# A helical minibinder for a Gemmata TerB family protein

The target, a TerB family tellurite resistance protein from Gemmata, possibly a single domain: MSELNDTTTLEAAVSSLRELKSQILSEGHDLHICDVDVALIREHLADGRLDSDDLLALTELRSEARSSCAAFDELFFPAFKKYLLADGTISHHEQFLLLRMLYSGGGVDDAERRFLVELRNEVPVLTPEFDDLCQLALSTG

The starting binder, 74 residues long: NRRRRIRDLFRRLMEKIFRKYLNEDELEELFNWFEHIFDWFAKMIEVDEEFEEEYEDEFMDFLGRIVRVIRRRR

Predicted complex (target, then binder):
């Protein structure tokens, strides 16, 4: 069991964003999401097939990292919005995923609040349940 | 009614599970956090009968993460 050069190390390249999250948050790292990490995330998202577990992994990564480069949020929020708006309405499962994102740090931060305002303005159909979620999250202190 | 019973069950369950990890003030903070989302969660259960069953484990994991956040702030 030996660490080989770049090719073998890159063979641990992620089959899912959850694996990438684990790599970034491992003890060997400073818990910083860097531009290289964002590039790997962009490669995963390039085929347009992001599922709910991927978004959850990104949410957890965002909340558990100590710091991140500016590119991470510039990737994260548009990817989340695109996923939620794909079908014209936000399903109950997607609303739960959104709730987990909004409260991942124990409360709703300013970037999440701004995102939610934008999302609410862009949904084609504002269901009663989603409107209630928005009112709840935007009133959180 | 049914909503009040569900709230009481969640309150007792959260207290039973988390009292060994949280002091009294932290547990009150967890309850206050839960009360903020409870009406939304109860509504989901009413309109989508499968919601609670399908996402119970995810909800418990989410609660665990909030507990860790509360403890780190203290």
């Amino acid at each position: 069991m030996s660490e080989l050069n770049d090719t073998t190390t890159l063979e641990a390249a992620v089959s899912s964003l959850r694996e990438l999250k684990s790599q970034i948050l491992s003890e060997g790292h400073d818990l910083h999401i860097c531009d290289v990490d964002v590039a790997l995330i962009r490669e995963h998202l390039a085929d347009g097939r992001l599922d709910s577990d991927d978004l959850l992994a990104l949410t957890e990564l965002r909340s558990e990292a100590r710091s991140s480069c500016a590119a991470f949020d510039e990737l994260f929020f548009p990817a989340f919005k695109k996923y939620l708006l794909a079908d014209g309405t936000i399903s109950h499962h997607e609303q739960f995923l959104l709730l987990r994102m909004l409260y991942s740090g124990g409360g709703v931060d300013d970037a999440e609040r701004r995102f939610l305002v934008e999302l609410r303005n862009e949904v084609p159909v504002l269901t009663p349940e989603f409107d209630d979620l928005c009112q709840l999250a935007l009133s959180t202190g | 009614n049914r909503r009040r019973r569900i709230r009481d069950l969640f309150r007792r369950l959260m207290e039973k599970i988390f009292r060994k990890y949280l002091n009294e003030d932290e547990l009150e903070e967890l309850f206050n956090w839960f009360e903020h989302i409870f009406d939304w969660f109860a509504k989901m259960i009413e309109v989508d009968e499968e919601f609670e069953e399908e996402y119970e484990d995810e909800f418990m994991d989410f609660l665990g993460r909030i507990v860790r956040v509360i403890r780190r702030r203290r």

The site combines the target's helical surface from His92 to Tyr103, the neighboring stretch from Glu129 to Thr140, a glycine loop at Gly105 to Gly107, and a polar edge from Glu60 to Glu64. The binder covers it with helices 2 and 3.

All structures and binding effects here are computed predictions, not measurements. Each round makes substitutions in the reference, the best binder so far.

## The surface around Phe96

What comes of changing valine 47 to isoleucine and phenylalanine 51 to methionine? The pair is predicted to diminish binding sharply. In the reference, Val47 on helix 2 rests against the target's Glu129, and Phe51 on helix 3 against its His92 and Phe96. The variant has no reliable placement, perhaps because methionine lacks a flat ring to lay against those aromatic side chains.

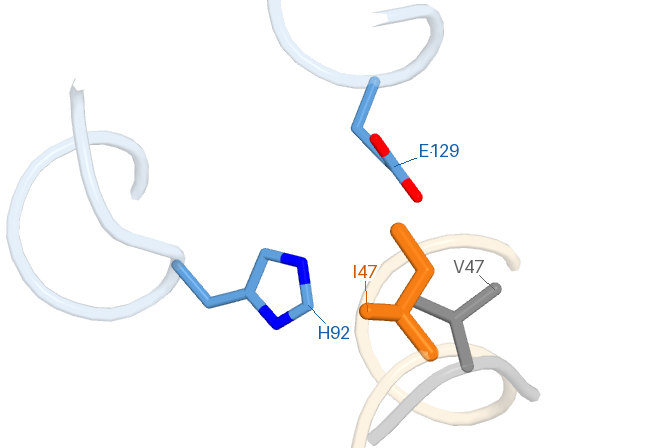
Valine 47 to isoleucine, overlaid on the earlier pose near His92 and Glu129, with the old side chain gray, the new one orange and target residues blue. In every panel, a dashed line is a polar contact in that particular model; the description keeps to bonds found in a majority of the models.

How about isoleucine 37 to tryptophan, phenylalanine 59 to lysine and phenylalanine 62 to asparagine? Predicted binding is far weaker. Between them, the original residues cover the target's Phe96, Leu99, Arg100, Tyr103 and Leu136. Adding bulk while making two nonpolar contacts polar probably spoils that fit, and no dependable pose emerges.

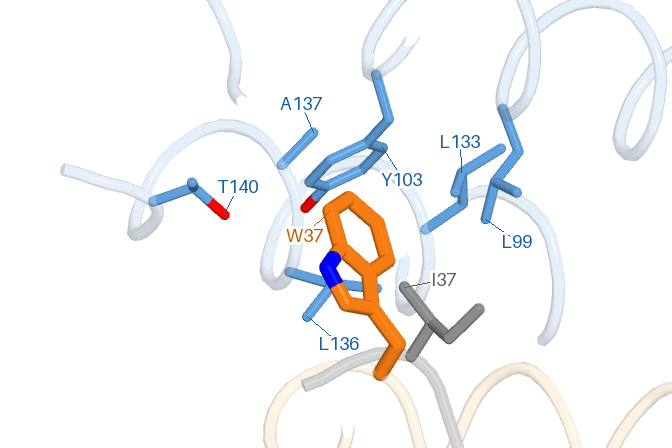
Isoleucine 37 to tryptophan, overlaid on the earlier pose near target Leu99, Tyr103 and Leu136.

What follows from tyrosine 55 to asparagine with methionine 60 to isoleucine? This variant is predicted to bind more tightly and becomes the reference. Tyr55 on helix 3 hydrogen-bonds to the target's His93 and touches Phe96; Asn55 keeps only Phe96, and position 60 has no lasting contact either way. The binder's Trp33 gains target Gly106, while target Arg100 loses both a salt bridge to the binder's Asp61 and a like-charged neighbor in Arg65. Less repulsion may help, but these mixed changes leave the gain unexplained.

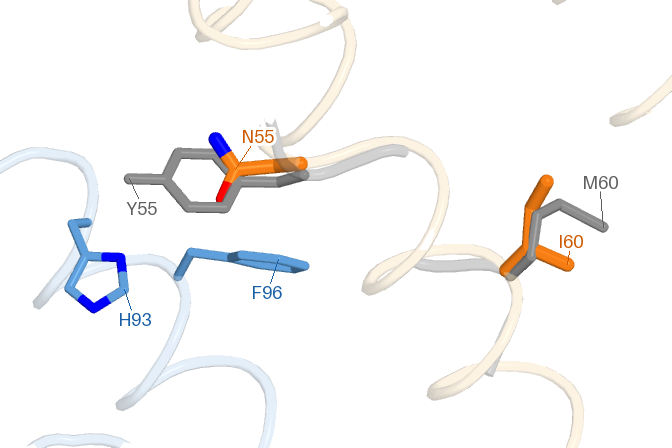
Tyrosine 55 to asparagine and methionine 60 to isoleucine, with target His93 and Phe96.

## The glycine loop and the rim

Do phenylalanine 31 to leucine, tryptophan 33 to glutamate and histidine 36 to lysine alter the picture? Together they score far below the reference. On helix 2, Trp33 covers the target's Tyr103, Gly106 and Gly107, whereas Glu33 only grazes Tyr103. Lys36 loses histidine's hydrogen bond to target Thr140 and most of its contact with Leu136. Position 31 stays clear of the target, so the likelier cost is placing charges on a largely uncharged patch.

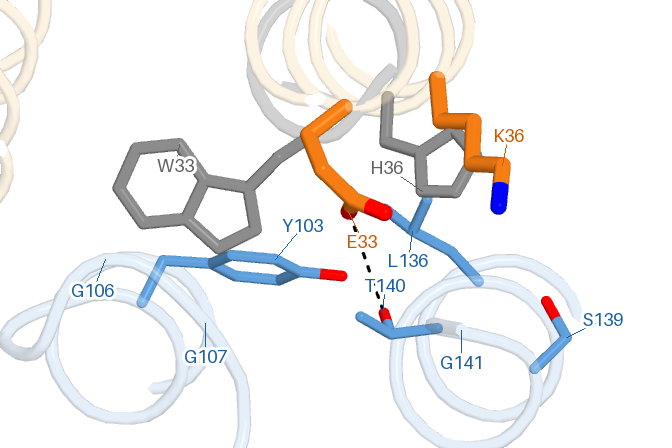
Tryptophan 33 to glutamate and histidine 36 to lysine, with target Tyr103, Gly106, Leu136 and Thr140.

What is the effect of leucine 30 to tyrosine, tryptophan 33 to methionine and arginine 65 to lysine? The set is predicted to boost binding and is carried forward. Met33 keeps the target's Tyr103 and Gly106 and trades Gly107 for Thr140, while Tyr30 just reaches Gly106. On helix 3, Lys65 retains the salt bridge to target Glu60, drops the one to Glu64, and avoids arginine's approach to Lys21. Flexible nonpolar packing and reduced repulsion are both plausible contributors.

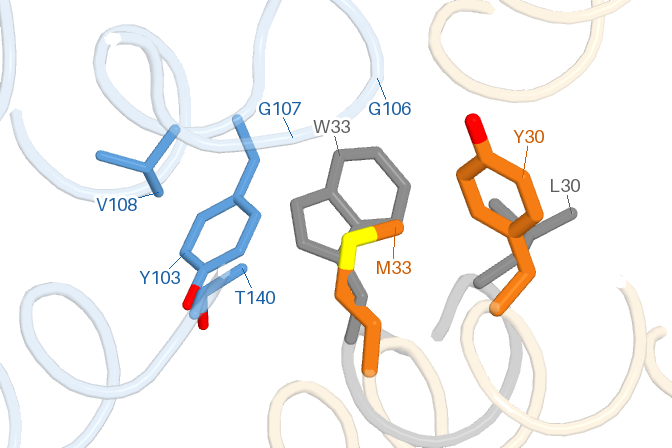
Tryptophan 33 to methionine and leucine 30 to tyrosine, with target Tyr103, Gly106 and Thr140.

Where do valine 47 to leucine, phenylalanine 59 to leucine and arginine 72 to glutamate lead? The result is expected to be a weaker binder. Leu47 sits more firmly on the target's Glu129 and Leu59 still meets Phe96, but Glu72 cannot donate arginine's hydrogen bond to the Ser63 backbone. The binder's Met33 also leaves target Tyr103 and Gly106, losses that new packing on Leu99 and Arg100 apparently fails to offset.

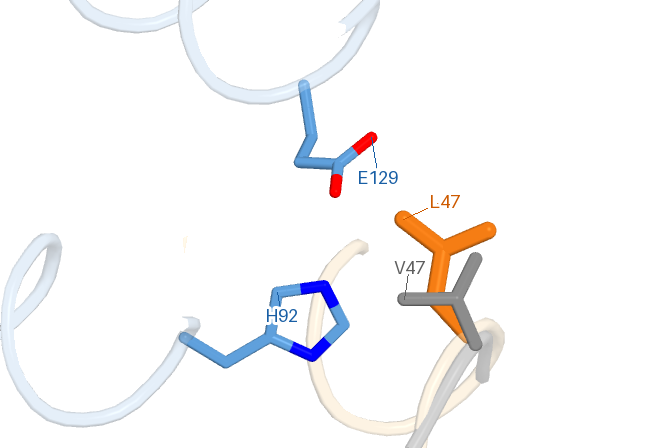
Valine 47 to leucine, with target His92 and Glu129.

How does the binder take phenylalanine 51 to tyrosine, isoleucine 70 to leucine and arginine 72 to methionine? Predicted binding is much weaker, with no trustworthy pose. Tyrosine brings a hydroxyl to the position facing the target's His92 and Phe96, leucine reshapes a contact with Gly106, and methionine cannot replace the bond to Ser63. Any of them could be responsible.

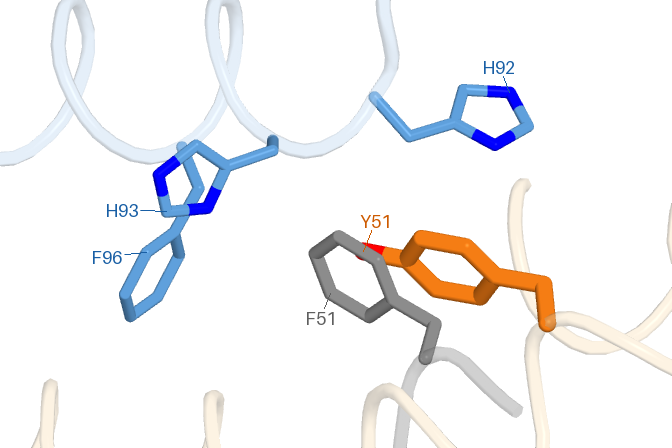
Phenylalanine 51 to tyrosine, with target His92, His93 and Phe96.

## The Tyr103 patch

What happens with isoleucine 37 to glutamate and phenylalanine 51 to methionine? The pair scores well below the reference, and its placement is uncertain. Ile37 lies against the target's Tyr103, where a carboxylate would probably be poorly solvated. The ring facing target His92 and Phe96 also disappears, so the two effects cannot be separated.

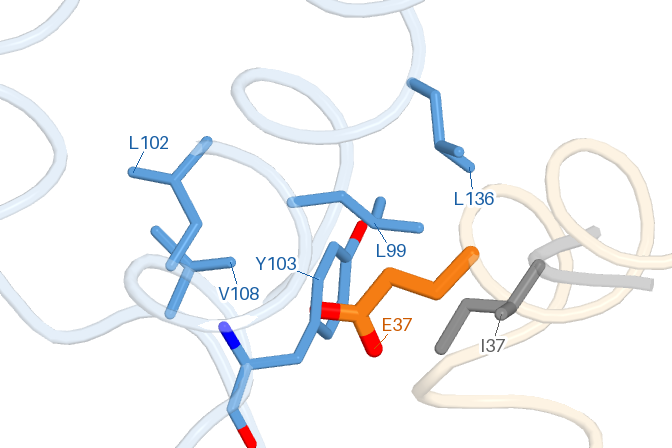
Isoleucine 37 to glutamate, overlaid on the earlier pose near target Leu99, Tyr103 and Leu136.

And isoleucine 37 to valine with lysine 43 to histidine? This design is predicted to bind more weakly. Val37 still touches the target's Tyr103, but the binder's Met33 loses Tyr103 and Gly106, and His43 gives up lysine's faint contact with target Asp132. The binder's Asp61 and Lys65 also approach like charges, target Glu60 and Arg18. Thinner packing and added repulsion may share the cost.

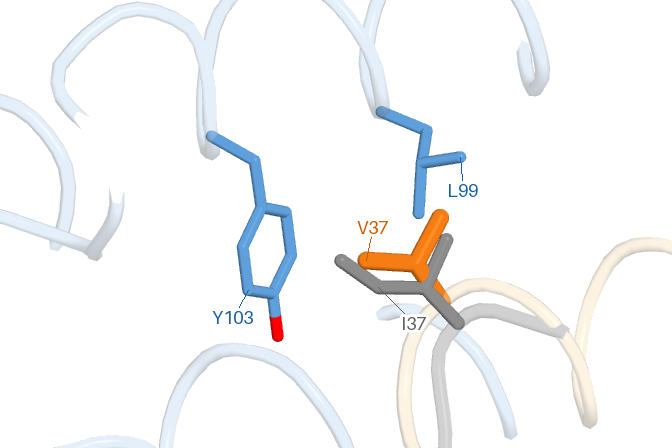
Isoleucine 37 to valine, with target Leu99 and Tyr103.

What do isoleucine 37 to arginine and arginine 73 to methionine do? They are predicted to diminish binding greatly, leaving no credible pose. Arg37 puts a long, charged group where isoleucine meets the target's Tyr103. Met73, near the end of helix 3, lacks the donor that bonds to the target's Ser63 backbone. Each chemistry looks mismatched to its location.

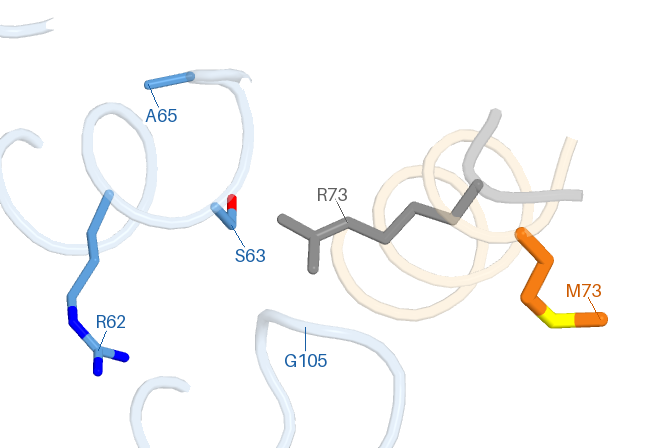
Arginine 73 to methionine, overlaid on the earlier pose near target Arg62, Ser63 and Gly105.

How do histidine 36 to glycine and isoleucine 66 to valine fare? Predicted binding is stronger, and both enter the reference. His36 packs against the target's Leu136 and Ile66 against Tyr103; Gly36 merely brushes Leu136, and Val66 lightly touches Tyr103 and Gly106. Smaller residues might let the helices settle more comfortably, especially as glycine usually costs helix stability, but the contacts alone do not account for the gain.

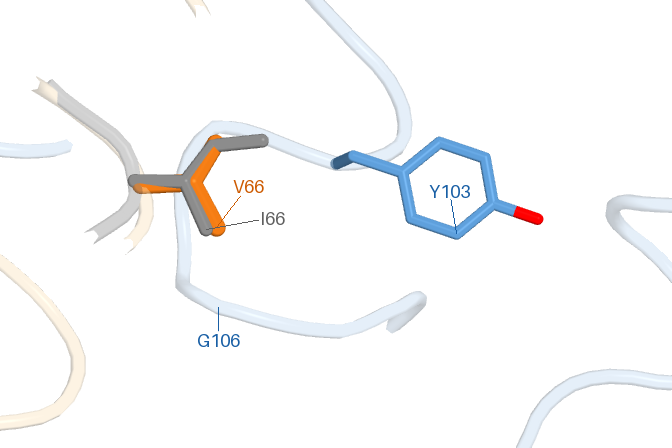
Isoleucine 66 to valine, with target Tyr103 and Gly106.

## The edges by Asp132, Thr140 and His92

What results from leucine 13 to valine, lysine 43 to leucine and methionine 44 to valine? The variant is expected to be a far weaker binder and finds no convincing pose. In this reference, Lys43 forms a salt bridge with the target's Asp132, and Met44 spans His92 and Glu129. Leucine has no charge and valine has less reach. Leu13, on helix 1 and off the interface, could matter through folding.

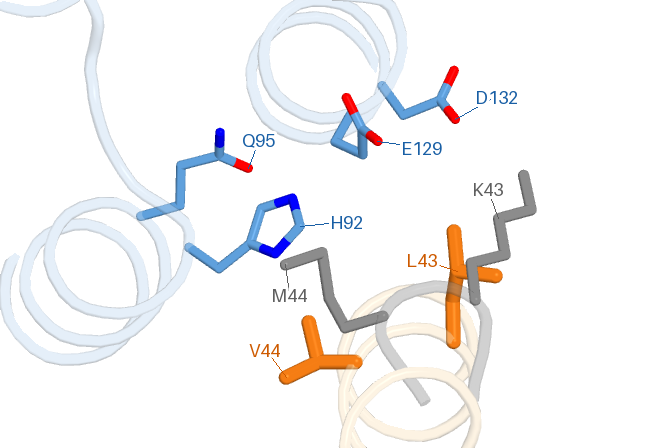
Methionine 44 to valine and lysine 43 to leucine, overlaid on the earlier pose near target His92, Glu129 and Asp132.

What about aspartate 25 to glutamate with methionine 33 to glutamate? The combination scores below the reference. Position 25 has no regular target contact, while Glu33 abandons methionine's packing on the target's Tyr103, Gly106 and Thr140. The salt bridge to target Asp132 and the binder's Arg72 bond to Ser63 also go. As before, glutamate seems ill suited to this uncharged surface.

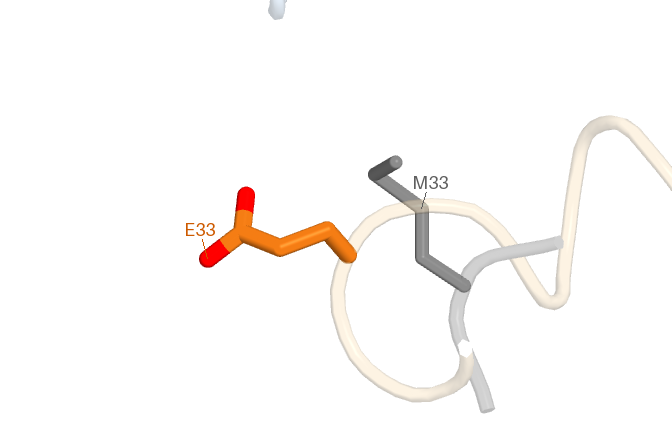
Methionine 33 to glutamate, with the old binder overlaid on the new pose and no target residue near enough to draw.

How do phenylalanine 51 to histidine, glutamate 58 to aspartate and isoleucine 70 to methionine compare? They are predicted to bind much more weakly. His51 loses the target's His92 and Phe96, and Met70 loses Gly106. Asp58 stays on Phe96 but no longer forms a salt bridge with target Arg100, probably because it is shorter. Helix 3 thus loosens at its start, middle and end.

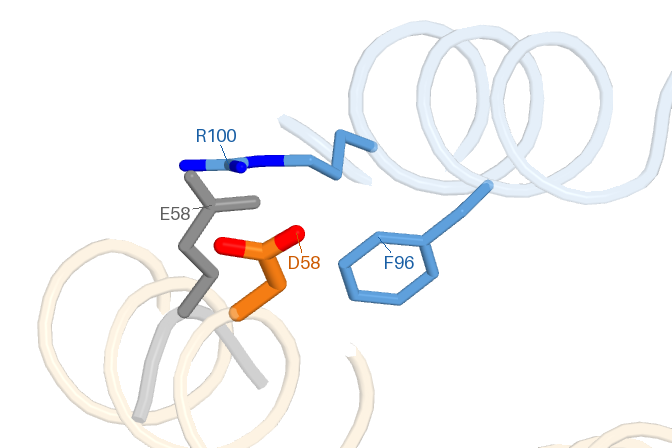
Glutamate 58 to aspartate, with target Phe96 and Arg100.

## Helix 2 along Leu136

What do glycine 36 to threonine and asparagine 55 to phenylalanine bring? Predicted binding is far weaker. Unlike glycine, Thr36 hydrogen-bonds to the target's Tyr103 and packs against it, Leu136 and Ala137; Phe55, like asparagine, touches Phe96. However, the binder shifts, pulling its Met33 off target Tyr103 and Thr140 and its Trp40 off Leu136. The new contacts seem to come at the expense of the overall fit.

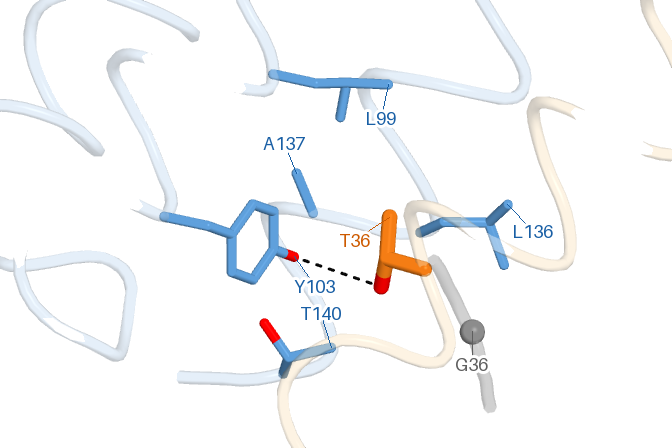
Glycine 36 to threonine, with target Tyr103, Leu136 and Ala137.

Where do glycine 36 to lysine, valine 69 to arginine and arginine 73 to alanine stand? They score below the reference. Lys36 packs on the target's Leu136 and bonds to Ser139, while Arg69 keeps Gly105 and adds a bond to the Ser63 backbone. Ala73 forfeits arginine's backbone bonds to target Ser63 and Gly105, and the binder's Met33 leaves Thr140. The additions apparently do not repay the losses.

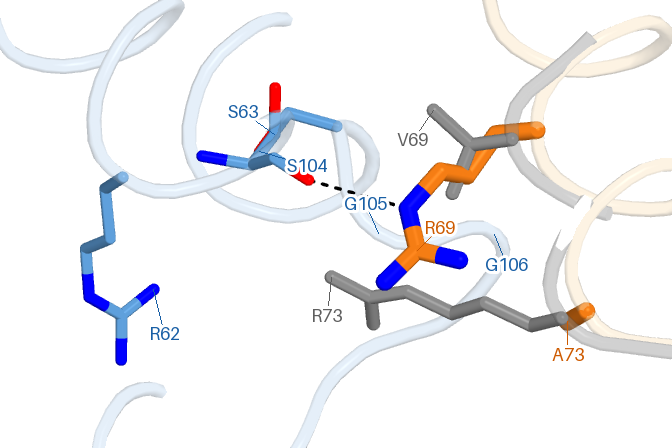
Valine 69 to arginine and arginine 73 to alanine, with target Ser63 and Gly105.

What is the outcome of methionine 33 to tyrosine, glycine 36 to tyrosine and phenylalanine 59 to methionine? The set is predicted to diminish binding. Tyr33 keeps only the target's Thr140, Tyr36 leans on Leu136, and Met59 preserves the Phe96 contact. Packing along helix 2 rearranges, with its Ile37 trading target Tyr103 for Leu99 and its Trp40 losing Leu136. The added rings may crowd their neighbors.

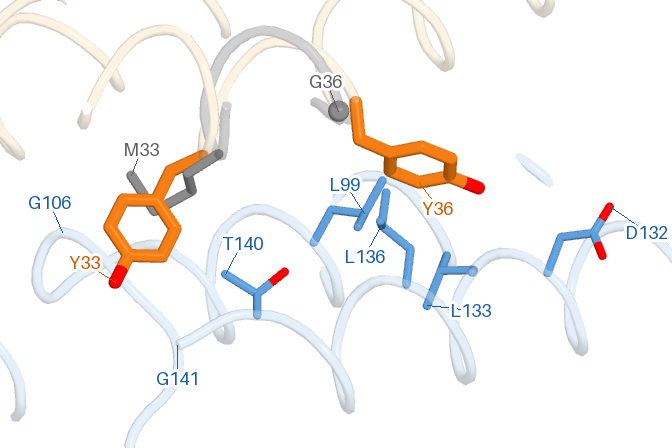
Methionine 33 to tyrosine and glycine 36 to tyrosine, with target Gly106, Leu136 and Thr140.

What becomes of the binder with tryptophan 40 to tyrosine, methionine 44 to phenylalanine and arginine 72 to tyrosine? It is expected to be a much weaker binder, without a reliable placement. Trp40 bridges the target's Gln95, Phe96, Leu99, Asp132, Leu133 and Leu136, a span that tyrosine probably cannot fill. Phe44 is stiffer than methionine beside target His92, and Tyr72 replaces the arginine bonded to Ser63.

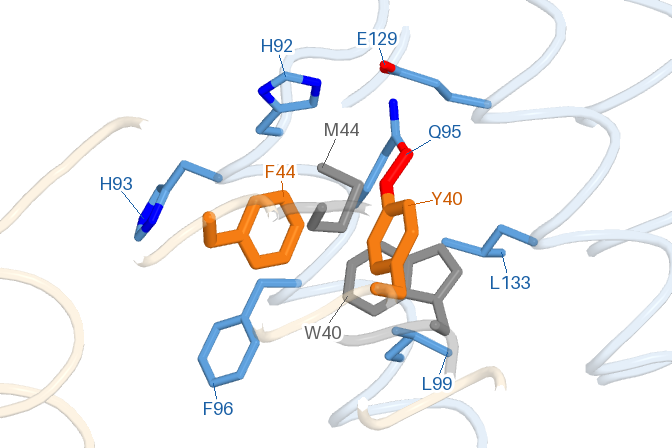
Tryptophan 40 to tyrosine and methionine 44 to phenylalanine, with target His92, Phe96, Leu99 and Leu133.

## What the target wants

The best design overall comes from the round with histidine 36 to glycine and isoleucine 66 to valine: NRRRRIRDLFRRLMEKIFRKYLNEDELEEYFNMFEGIFDWFAKMIEVDEEFEEENEDEFIDFLGKVVRVIRRRR

It also carries Tyr30, Met33, Asn55, Ile60 and Lys65. Its interface is modelled with confidence, and it is predicted to bind far more tightly than the start.

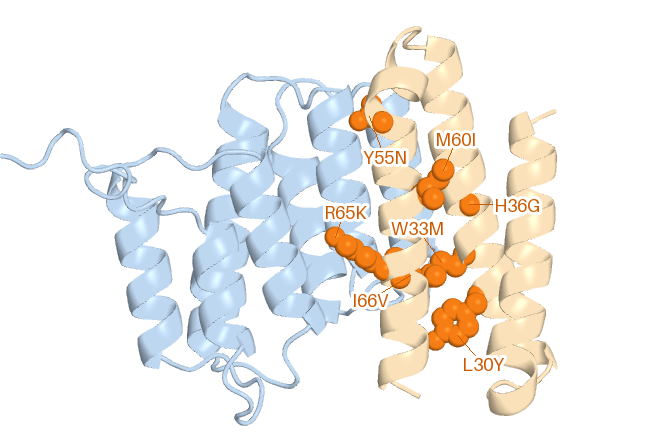
The final complex, with the target pale blue, the binder pale orange and side chains that differ from the start as orange spheres.

Because substitutions come in groups, advice on single positions is inference. The predictions favor a nonpolar binder core: Trp40 between the target's Phe96 and Leu133, Met44 and Phe51 at His92, Phe59 on Phe96, and Ile37 and Phe62 at Tyr103. Flexible Met33, with Val69 and Ile70, suits the glycine loop, and small residues do well at binder positions 36, 55 and 66.

Around that core, they favor charged side chains with enough reach: the binder's Lys43, Glu58 and Lys65 for the target's Asp132, Arg100 and Glu60, and its Arg72 and Arg73 for backbone at Ser63 and Gly105. They disfavor charge at binder positions 33 and 37, the replacements tried for Phe51, removal of those arginines, and added bulk at 36 that buys local contacts while disturbing neighboring ones.